User: Which surface of its target does this nanobody cover? The target is a Paenibacillus protein containing an HNH endonuclease signature motif.

Target sequence: MTYFKYVDSLSGLVNYEPSSTTWKKVPNPTPWDSSKDRGAYITYYINTYGNPGWDWASYDIHHIKPREYGGGNEKSNLIPVPRSIHQQLITAWWNSYNKG

Starting nanobody: QVQLVESGGGLVQAGGSLRLSCAASGFIEDVPRLAWYRQAPGKEREWVAAIIVLLDETKYADSVKGRFTISRDNAKNTVYLQMNSLKPEDTAVYYCYVLGGAEYWGQGTQVTVSA

Predicted starting complex, target first:
Amino acid sequence: MTYFKYVDSLSGLVNYEPSSTTWKKVPNPTPWDSSKDRGAYITYYINTYGNPGWDWASYDIHHIKPREYGGGNEKSNLIPVPRSIHQQLITAWWNSYNKG
Amino acid sequence: QVQLVESGGGLVQAGGSLRLSCAASGFIEDVPRLAWYRQAPGKEREWVAAIIVLLDETKYADSVKGRFTISRDNAKNTVYLQMNSLKPEDTAVYYCYVLGGAEYWGQGTQVTVSA
């Protein structure tokens, strides 16, 4: 399954695949509140990168290094992705990661 | 870690030009975003211009389109902002920004445009 390298046109961030095959799940992933932290990120995004003009309800805030693998909430690790791309391509790929 | 140092600010009459420079201590050739921001007294910091490095695209706030040009020189590890046709409303502290493994901000350089 090929990893989809989504590029966010305003931040310039790229959803690169893991640099190695050996990332392991962590016992205590960084918390993310889907209402509070999402809202704060959207405000940050618009103020910092510009207003993209899209309907944010159709976008997910994706952790490039997922929280379950030790990714944090730093801005260089957060990227808005269209929900269909996130669910159908990116999440699908991660669901198969580290399966023997 | 990246340290950013801006220079080139100063006092200029309306209609004049300035060129800001931002020297980086770390590699900026392959970072996602290089940008300039500004903050006028009593206002929130606002985005001015950006290079989206992977896409080789430049983007500008509407208020500066056609007057400002962002560029870079990878050999000198430096980002520039050429500001032409300056207006009093361009008066602000200008900040260099790099989005890489983290967010990096310069200390700022004052630009003052007199009527």

Advisor: It covers a largely hydrophobic loop running from target V7 to Y16, and a neighboring, mostly helical patch that includes target Y44, T48, Y49, K75 and S76. Numbering is sequential along each chain and follows no antibody scheme. Every structure and effect described here is computed, and none has been confirmed by experiment.

The nanobody's CDR2 lies against the loop, CDR3 reaches the helices, and R33 of CDR1 spans the two areas. Framework residue Y37 rests on target T48 and hydrogen-bonds to its backbone. Each mutant is compared with the parent sequence, meaning the best design so far.

User: In which direction does the nanobody mutation E103Y shift affinity for the target?

Advisor: Downward; predicted affinity drops. E103 in CDR3 hydrogen-bonds to target Y44 and lies against both Y44 and K75. Tyrosine keeps that bond and the K75 contact but loses the Y44 packing, and binder L99 and G101 let go of target S76. A negative charge plausibly suits this spot beside a lysine.

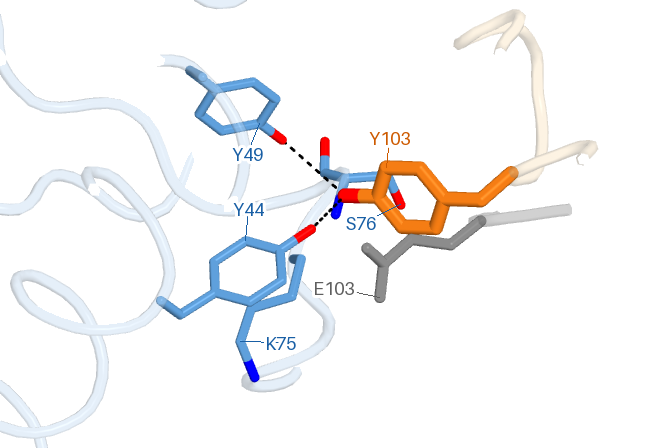
E103Y near target Y44, Y49, K75 and S76, with the old side chain gray, the new one orange and target residues blue. Dashes in these pictures mark polar contacts in a single prediction; only those that persist from model to model count as bonds in the text.

User: Tell me whether the R33F mutant gains or loses affinity.

Advisor: It is predicted to lose a great deal. R33 hydrogen-bonds to the backbone of target L10 and T48 while lying against S11 and Y49. The mutant cannot be placed reliably on the target, perhaps because a phenyl ring has no hydrogen-bond donors to tie loop and helix together.

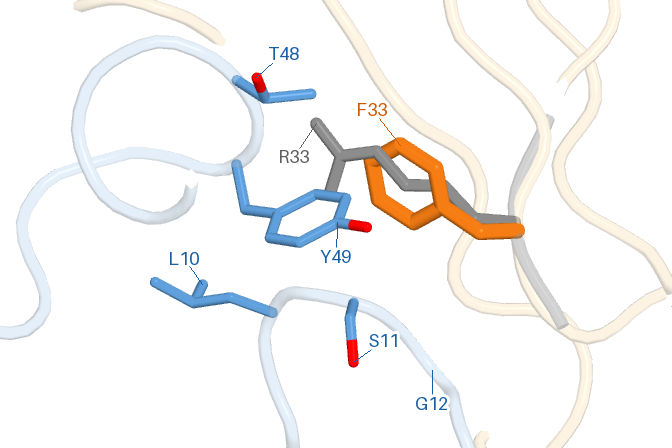
R33F laid onto the parent's pose, beside target L10, S11, G12, T48 and Y49.

User: If L55I is the only difference from the parent sequence, does binding remain the same?

Advisor: No, it is expected to decrease. L55 in CDR2 touches target V7 and S9, whereas isoleucine makes no lasting contact. Both are hydrophobic, so branching closer to the backbone may leave the side chain poorly shaped to reach the loop.

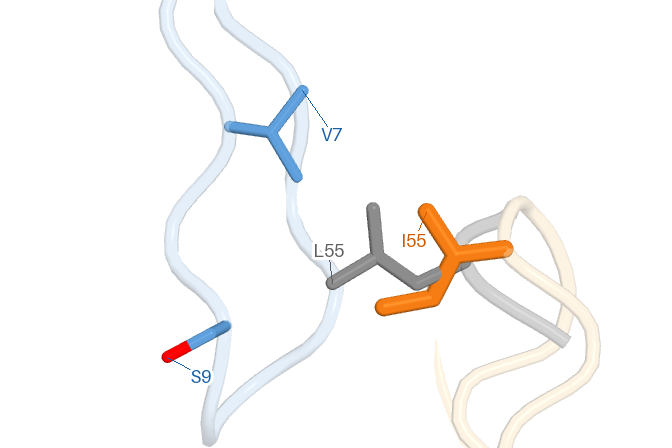
L55I with target V7 and S9.

User: Evaluate Y97L: better binder, worse binder, or equivalent?

Advisor: A worse binder, by prediction. Y97 in CDR3 only grazes target Y44, T48 and Y49, and leucine holds no steady contact. Binder L99 also loses target Y49, and CDR2 loses some packing on target V7 and S9. The aromatic ring may support the interface more than its light contacts suggest.

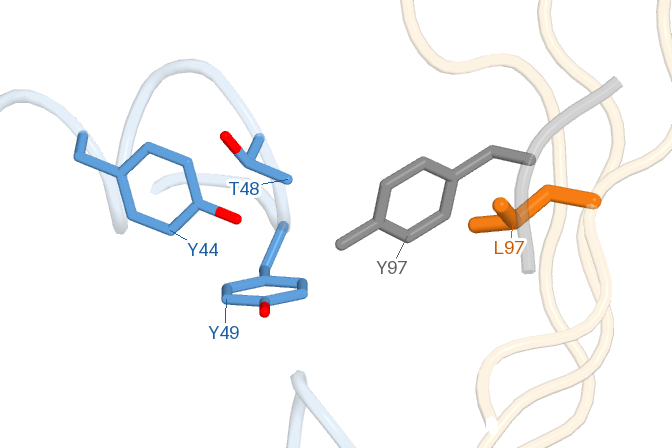
Y97L with target Y44, T48 and Y49.

User: What's the binding outcome of I52T?

Advisor: A large predicted reduction. I52 in CDR2 sits against target L10, and with threonine no dependable binding arrangement emerges. A smaller side chain bearing a hydroxyl is probably a poor partner for that leucine.

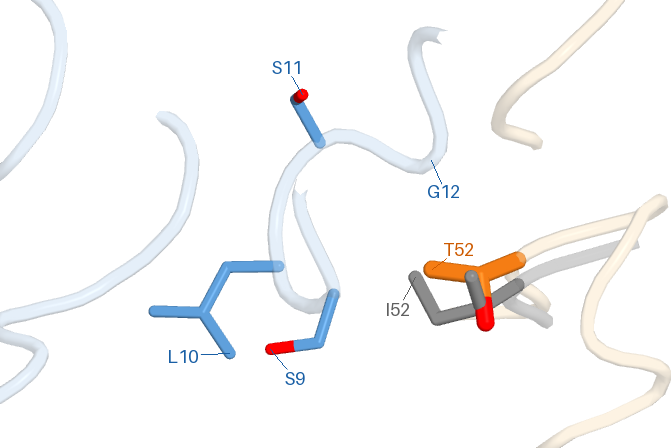
I52T beside target S9, L10, S11 and G12.

User: Predict which way G101Y moves affinity.

Advisor: Neither way; computed affinity is about unchanged. G101 in CDR3 makes a backbone hydrogen bond to target S76. Tyrosine preserves it, and the added ring finds no contact of its own.

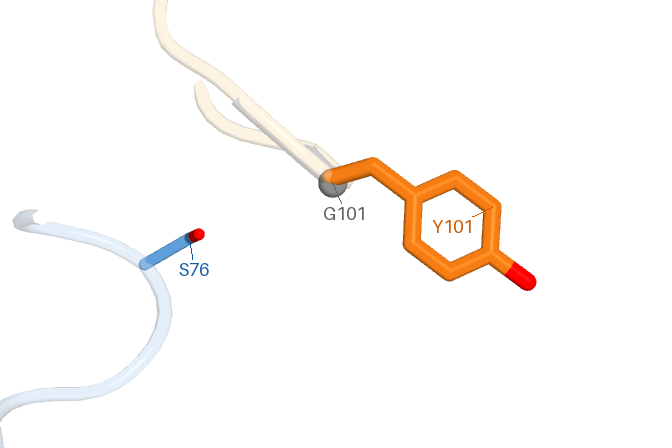
G101Y with target S76.

User: Does K59S gain or lose affinity?

Advisor: It loses heavily in the prediction. K59 in CDR2 rests on target L10, and the serine mutant has no trustworthy placement. Lysine carries a long hydrocarbon stem beneath its charge, which may help binder I52 cover that leucine. Serine is probably too short to do so.

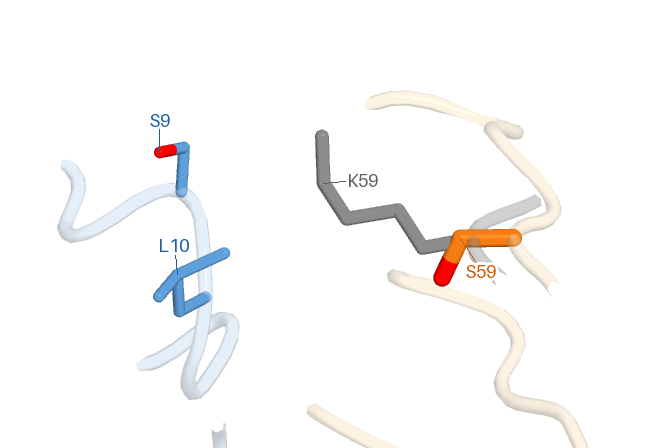
K59S near target S9 and L10.

User: With G101F as the only change, does binding stay the same?

Advisor: Yes, predicted binding stays about the same. Like glycine and tyrosine, phenylalanine offers just the backbone hydrogen bond to target S76. There seems to be room for a ring but no reward for one, so the starting nanobody remains the parent sequence.

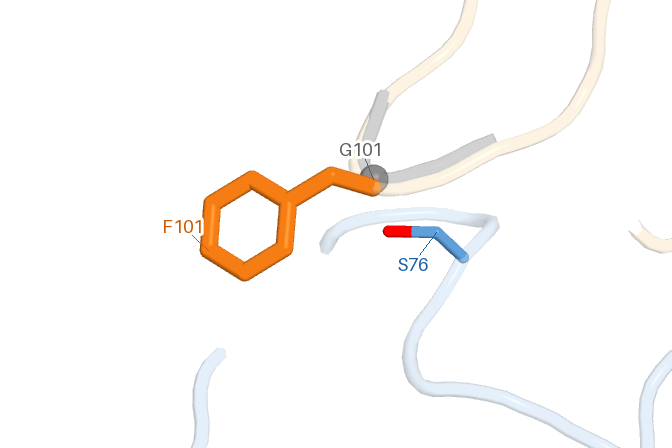
G101F with target S76.

User: Is L99A a better, worse or equivalent binder?

Advisor: It is modelled as a worse binder. L99 in CDR3 nestles among target S11, L13, Y49 and S76, and alanine maintains none of those contacts. The hydrogen bonds from binder R33 to target T48 and from binder G101 to target S76 also disappear, suggesting that leucine helps seat its neighbors.

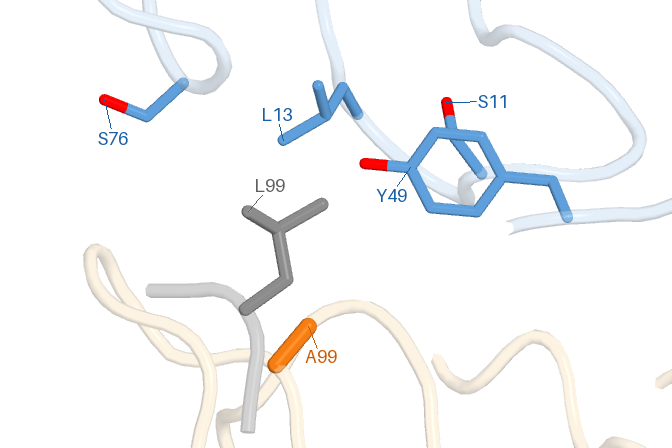
L99A among target S11, L13, Y49 and S76.

User: What does L54I do to binding?

Advisor: It brings a predicted improvement and joins the parent sequence. Leucine at this CDR2 position touches target V7 and V14, while isoleucine touches only V14. The contacts do not explain the gain, though branching near the backbone might steady CDR2.

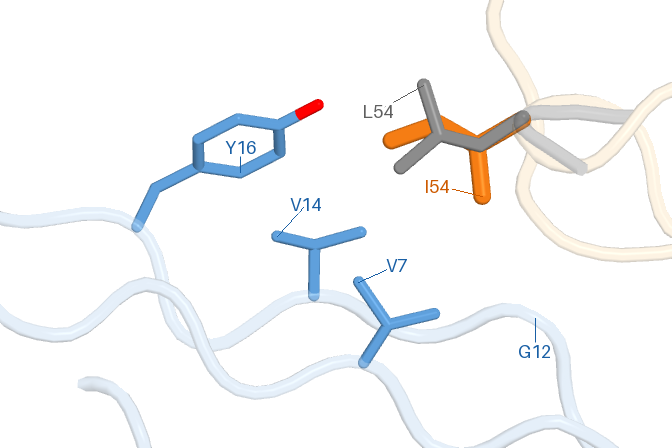
L54I with target V7, G12, V14 and Y16.

User: In which direction does G101E shift affinity?

Advisor: Upward; predicted affinity rises, and the parent sequence now carries L54I+G101E. The backbone hydrogen bond to target S76 persists and no new contact appears. Since the aromatic residues make little difference here, charge may be what helps, perhaps through longer-range attraction to target K75.

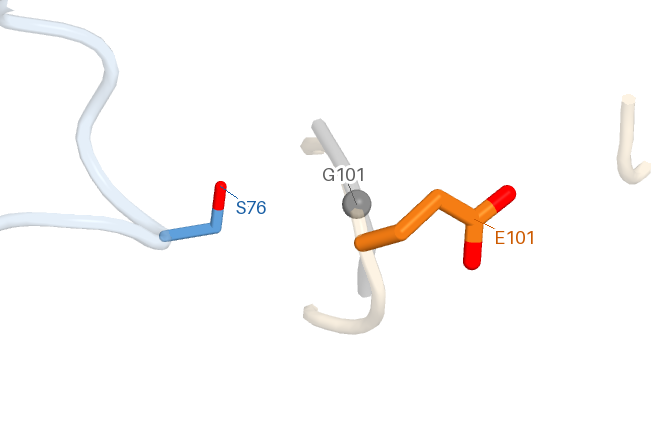
G101E with target S76.

User: Tell me whether E103W gains or loses affinity.

Advisor: It suffers a large predicted loss. Glutamate hydrogen-bonds to target Y44 and touches K75; tryptophan gives up both interactions to lie against target Y44 and T48. Binder L99 and E101 also lose target S76. As with tyrosine, a bulky neutral ring here appears to disturb how CDR3 sits.

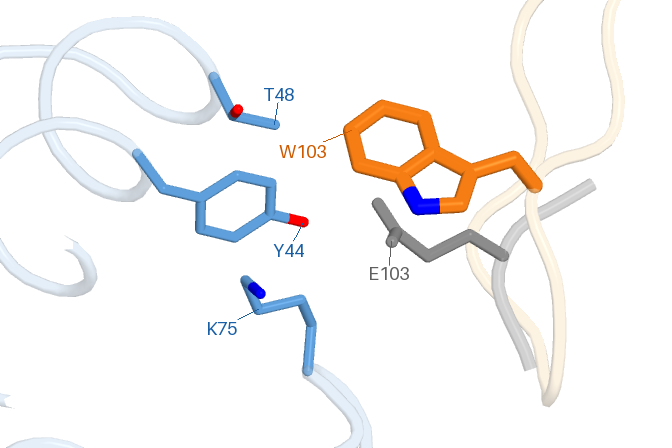
E103W near target Y44, T48 and K75.

User: If P32A is the sole difference from the parent sequence, is binding unchanged?

Advisor: No, it is predicted to increase, making L54I+G101E+P32A the parent sequence. Alanine in CDR1 touches target G12 and L13 just as proline does, while binder Y97 gains a hydrogen bond to target Y49. Removing proline's backbone constraint may let the nanobody settle into a closer fit.

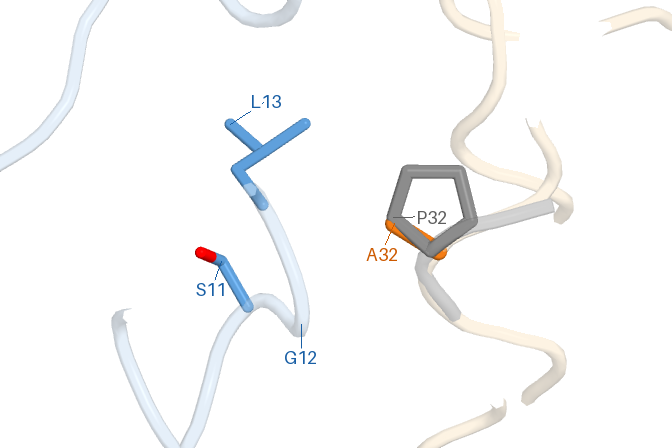
P32A beside target S11, G12 and L13.

User: Evaluate G100P: better, worse or equivalent?

Advisor: Far worse, by prediction. Glycine and proline both merely brush target S76, but the mutant loses the bond between binder Y97 and target Y49. Glycine allows backbone angles that proline cannot adopt, so the cost probably comes from the shape of CDR3.

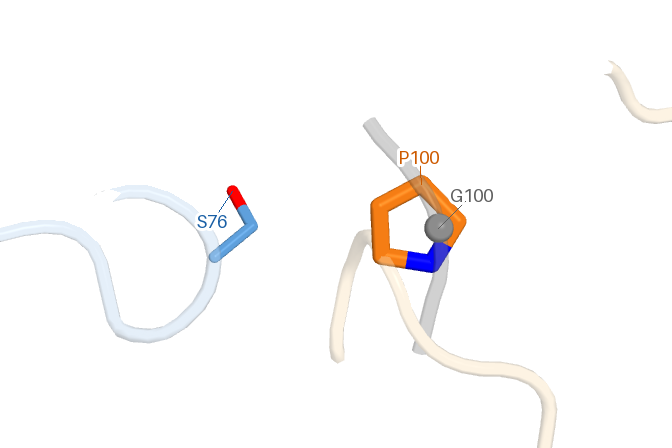
G100P with target S76.

User: What's the binding outcome of L55F?

Advisor: No meaningful shift is predicted, so leucine stays. In the current parent sequence, L55 touches only target S9. Phenylalanine reaches target V7 as well, and binder I54 also picks up V7. Extra contact at this edge of the site apparently adds little.

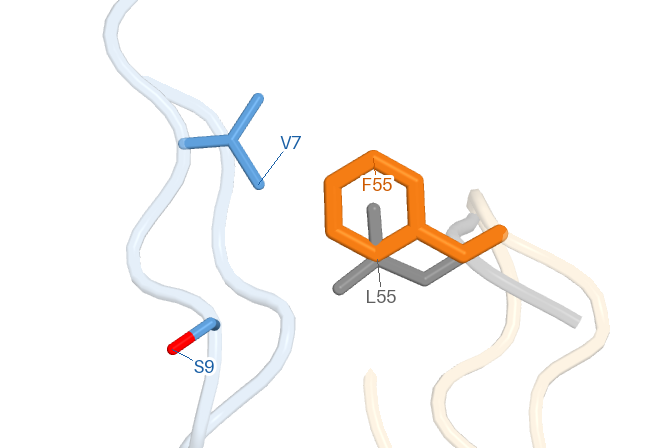
L55F with target V7 and S9.

User: Predict how R33F shifts affinity in the current parent sequence.

Advisor: Sharply downward, according to the prediction. Arginine still bonds to the backbone of target L10 and T48 and rests on S11 and Y49, and phenylalanine again yields no reliable complex. The mutations carried so far do not seem to compensate for losing that bridge.

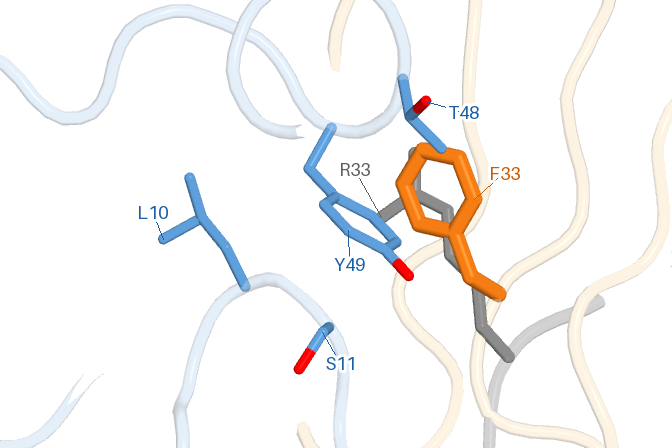
R33F with target L10, S11, T48 and Y49.

User: Does the I52D mutant gain or lose affinity?

Advisor: It is expected to lose a lot. Isoleucine covers target L10, whereas aspartate leaves the nanobody's placement uncertain. Burying a charge against leucine is costly, and together with the threonine result this suggests that the position needs a nonpolar side chain.

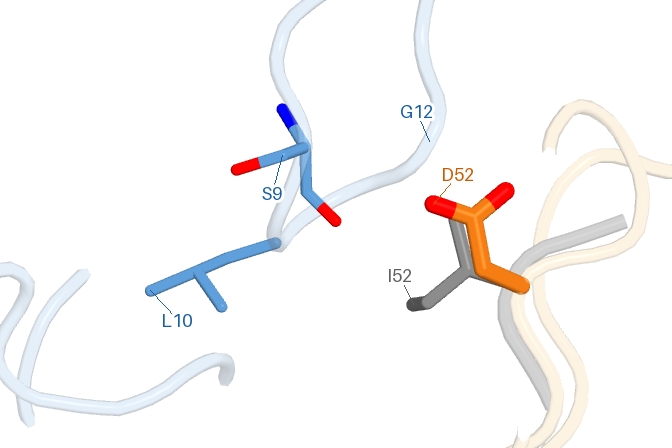
I52D laid onto the parent's pose, near target S9, L10 and G12.

User: With G100N alone added to the parent sequence, does binding remain the same?

Advisor: No, computed binding decreases. Glycine skims target S76, and asparagine adds only a faint touch on target L13, while binder Y97 again loses its bond to target Y49. The penalty is milder than with proline, but both suggest that this part of CDR3 fits best without a side chain.

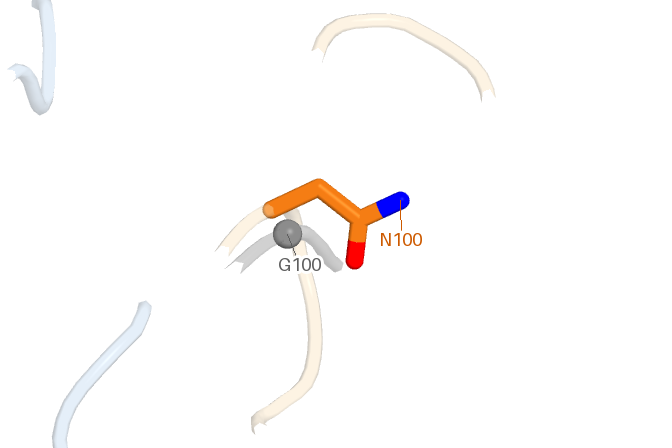
G100N, with no target residue close enough to be drawn.

User: Is L99F a better binder, a worse one, or equivalent?

Advisor: A much worse one in the prediction. Phenylalanine keeps leucine's contacts with target L13, Y49 and S76 but trades S11 for K75. Binder Y97 loses both its hydrogen bond and its packing with target Y49. Alanine seems too small for this space, and a rigid ring may crowd it.

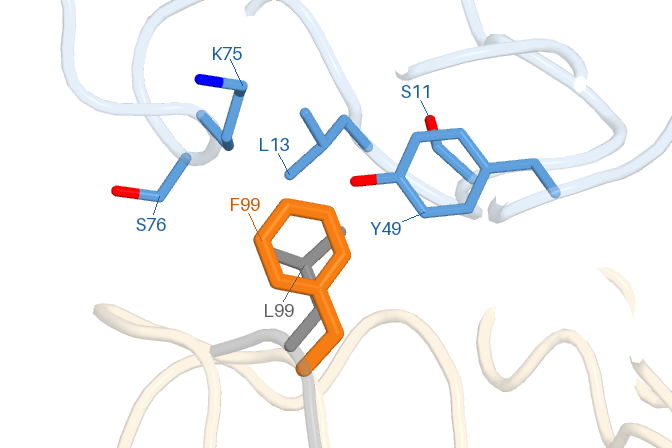
L99F among target S11, L13, Y49, K75 and S76.

User: Which design comes out best overall?

Advisor: The L54I+G101E+P32A nanobody, which has a confidently modelled interface and is predicted to bind far better than the starting design.

Final sequence: QVQLVESGGGLVQAGGSLRLSCAASGFIEDVARLAWYRQAPGKEREWVAAIIVILDETKYADSVKGRFTISRDNAKNTVYLQMNSLKPEDTAVYYCYVLGEAEYWGQGTQVTVSA

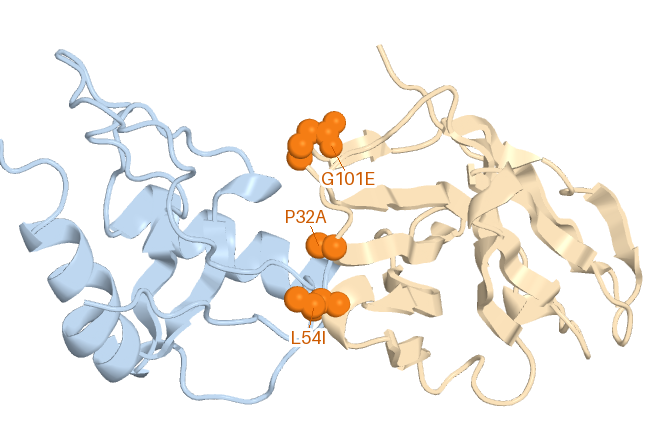
The whole final complex, with the target pale blue, the binder pale orange and the side chains changed by L54I+G101E+P32A as orange spheres.

User: What does this target want from a binder?

Advisor: The predictions favor a binder that holds the loop and the helical patch together. Binder R33 does this by hydrogen-bonding to the backbone of target L10 and T48, and binder L99 by fitting a medium-sized aliphatic side chain among target S11, L13, Y49 and S76. Target L10 appears to need hydrocarbon cover, supplied by binder I52 and the long side chain of K59.

Around that core, binder Y37 bonds to target T48, binder Y97 to target Y49, and binder E103 to target Y44 beside K75, although no mutant probes Y37. On the binder, the predictions also favor alanine over proline at 32, isoleucine over leucine at 54, glycine at 100 and glutamate at 101, with either leucine or phenylalanine at 55.

They argue against phenylalanine at 33, polar or charged residues at 52, isoleucine at 55, a short side chain at 59, leucine at 97, shrinking or enlarging L99, proline or asparagine at 100, and aromatic rings at 103.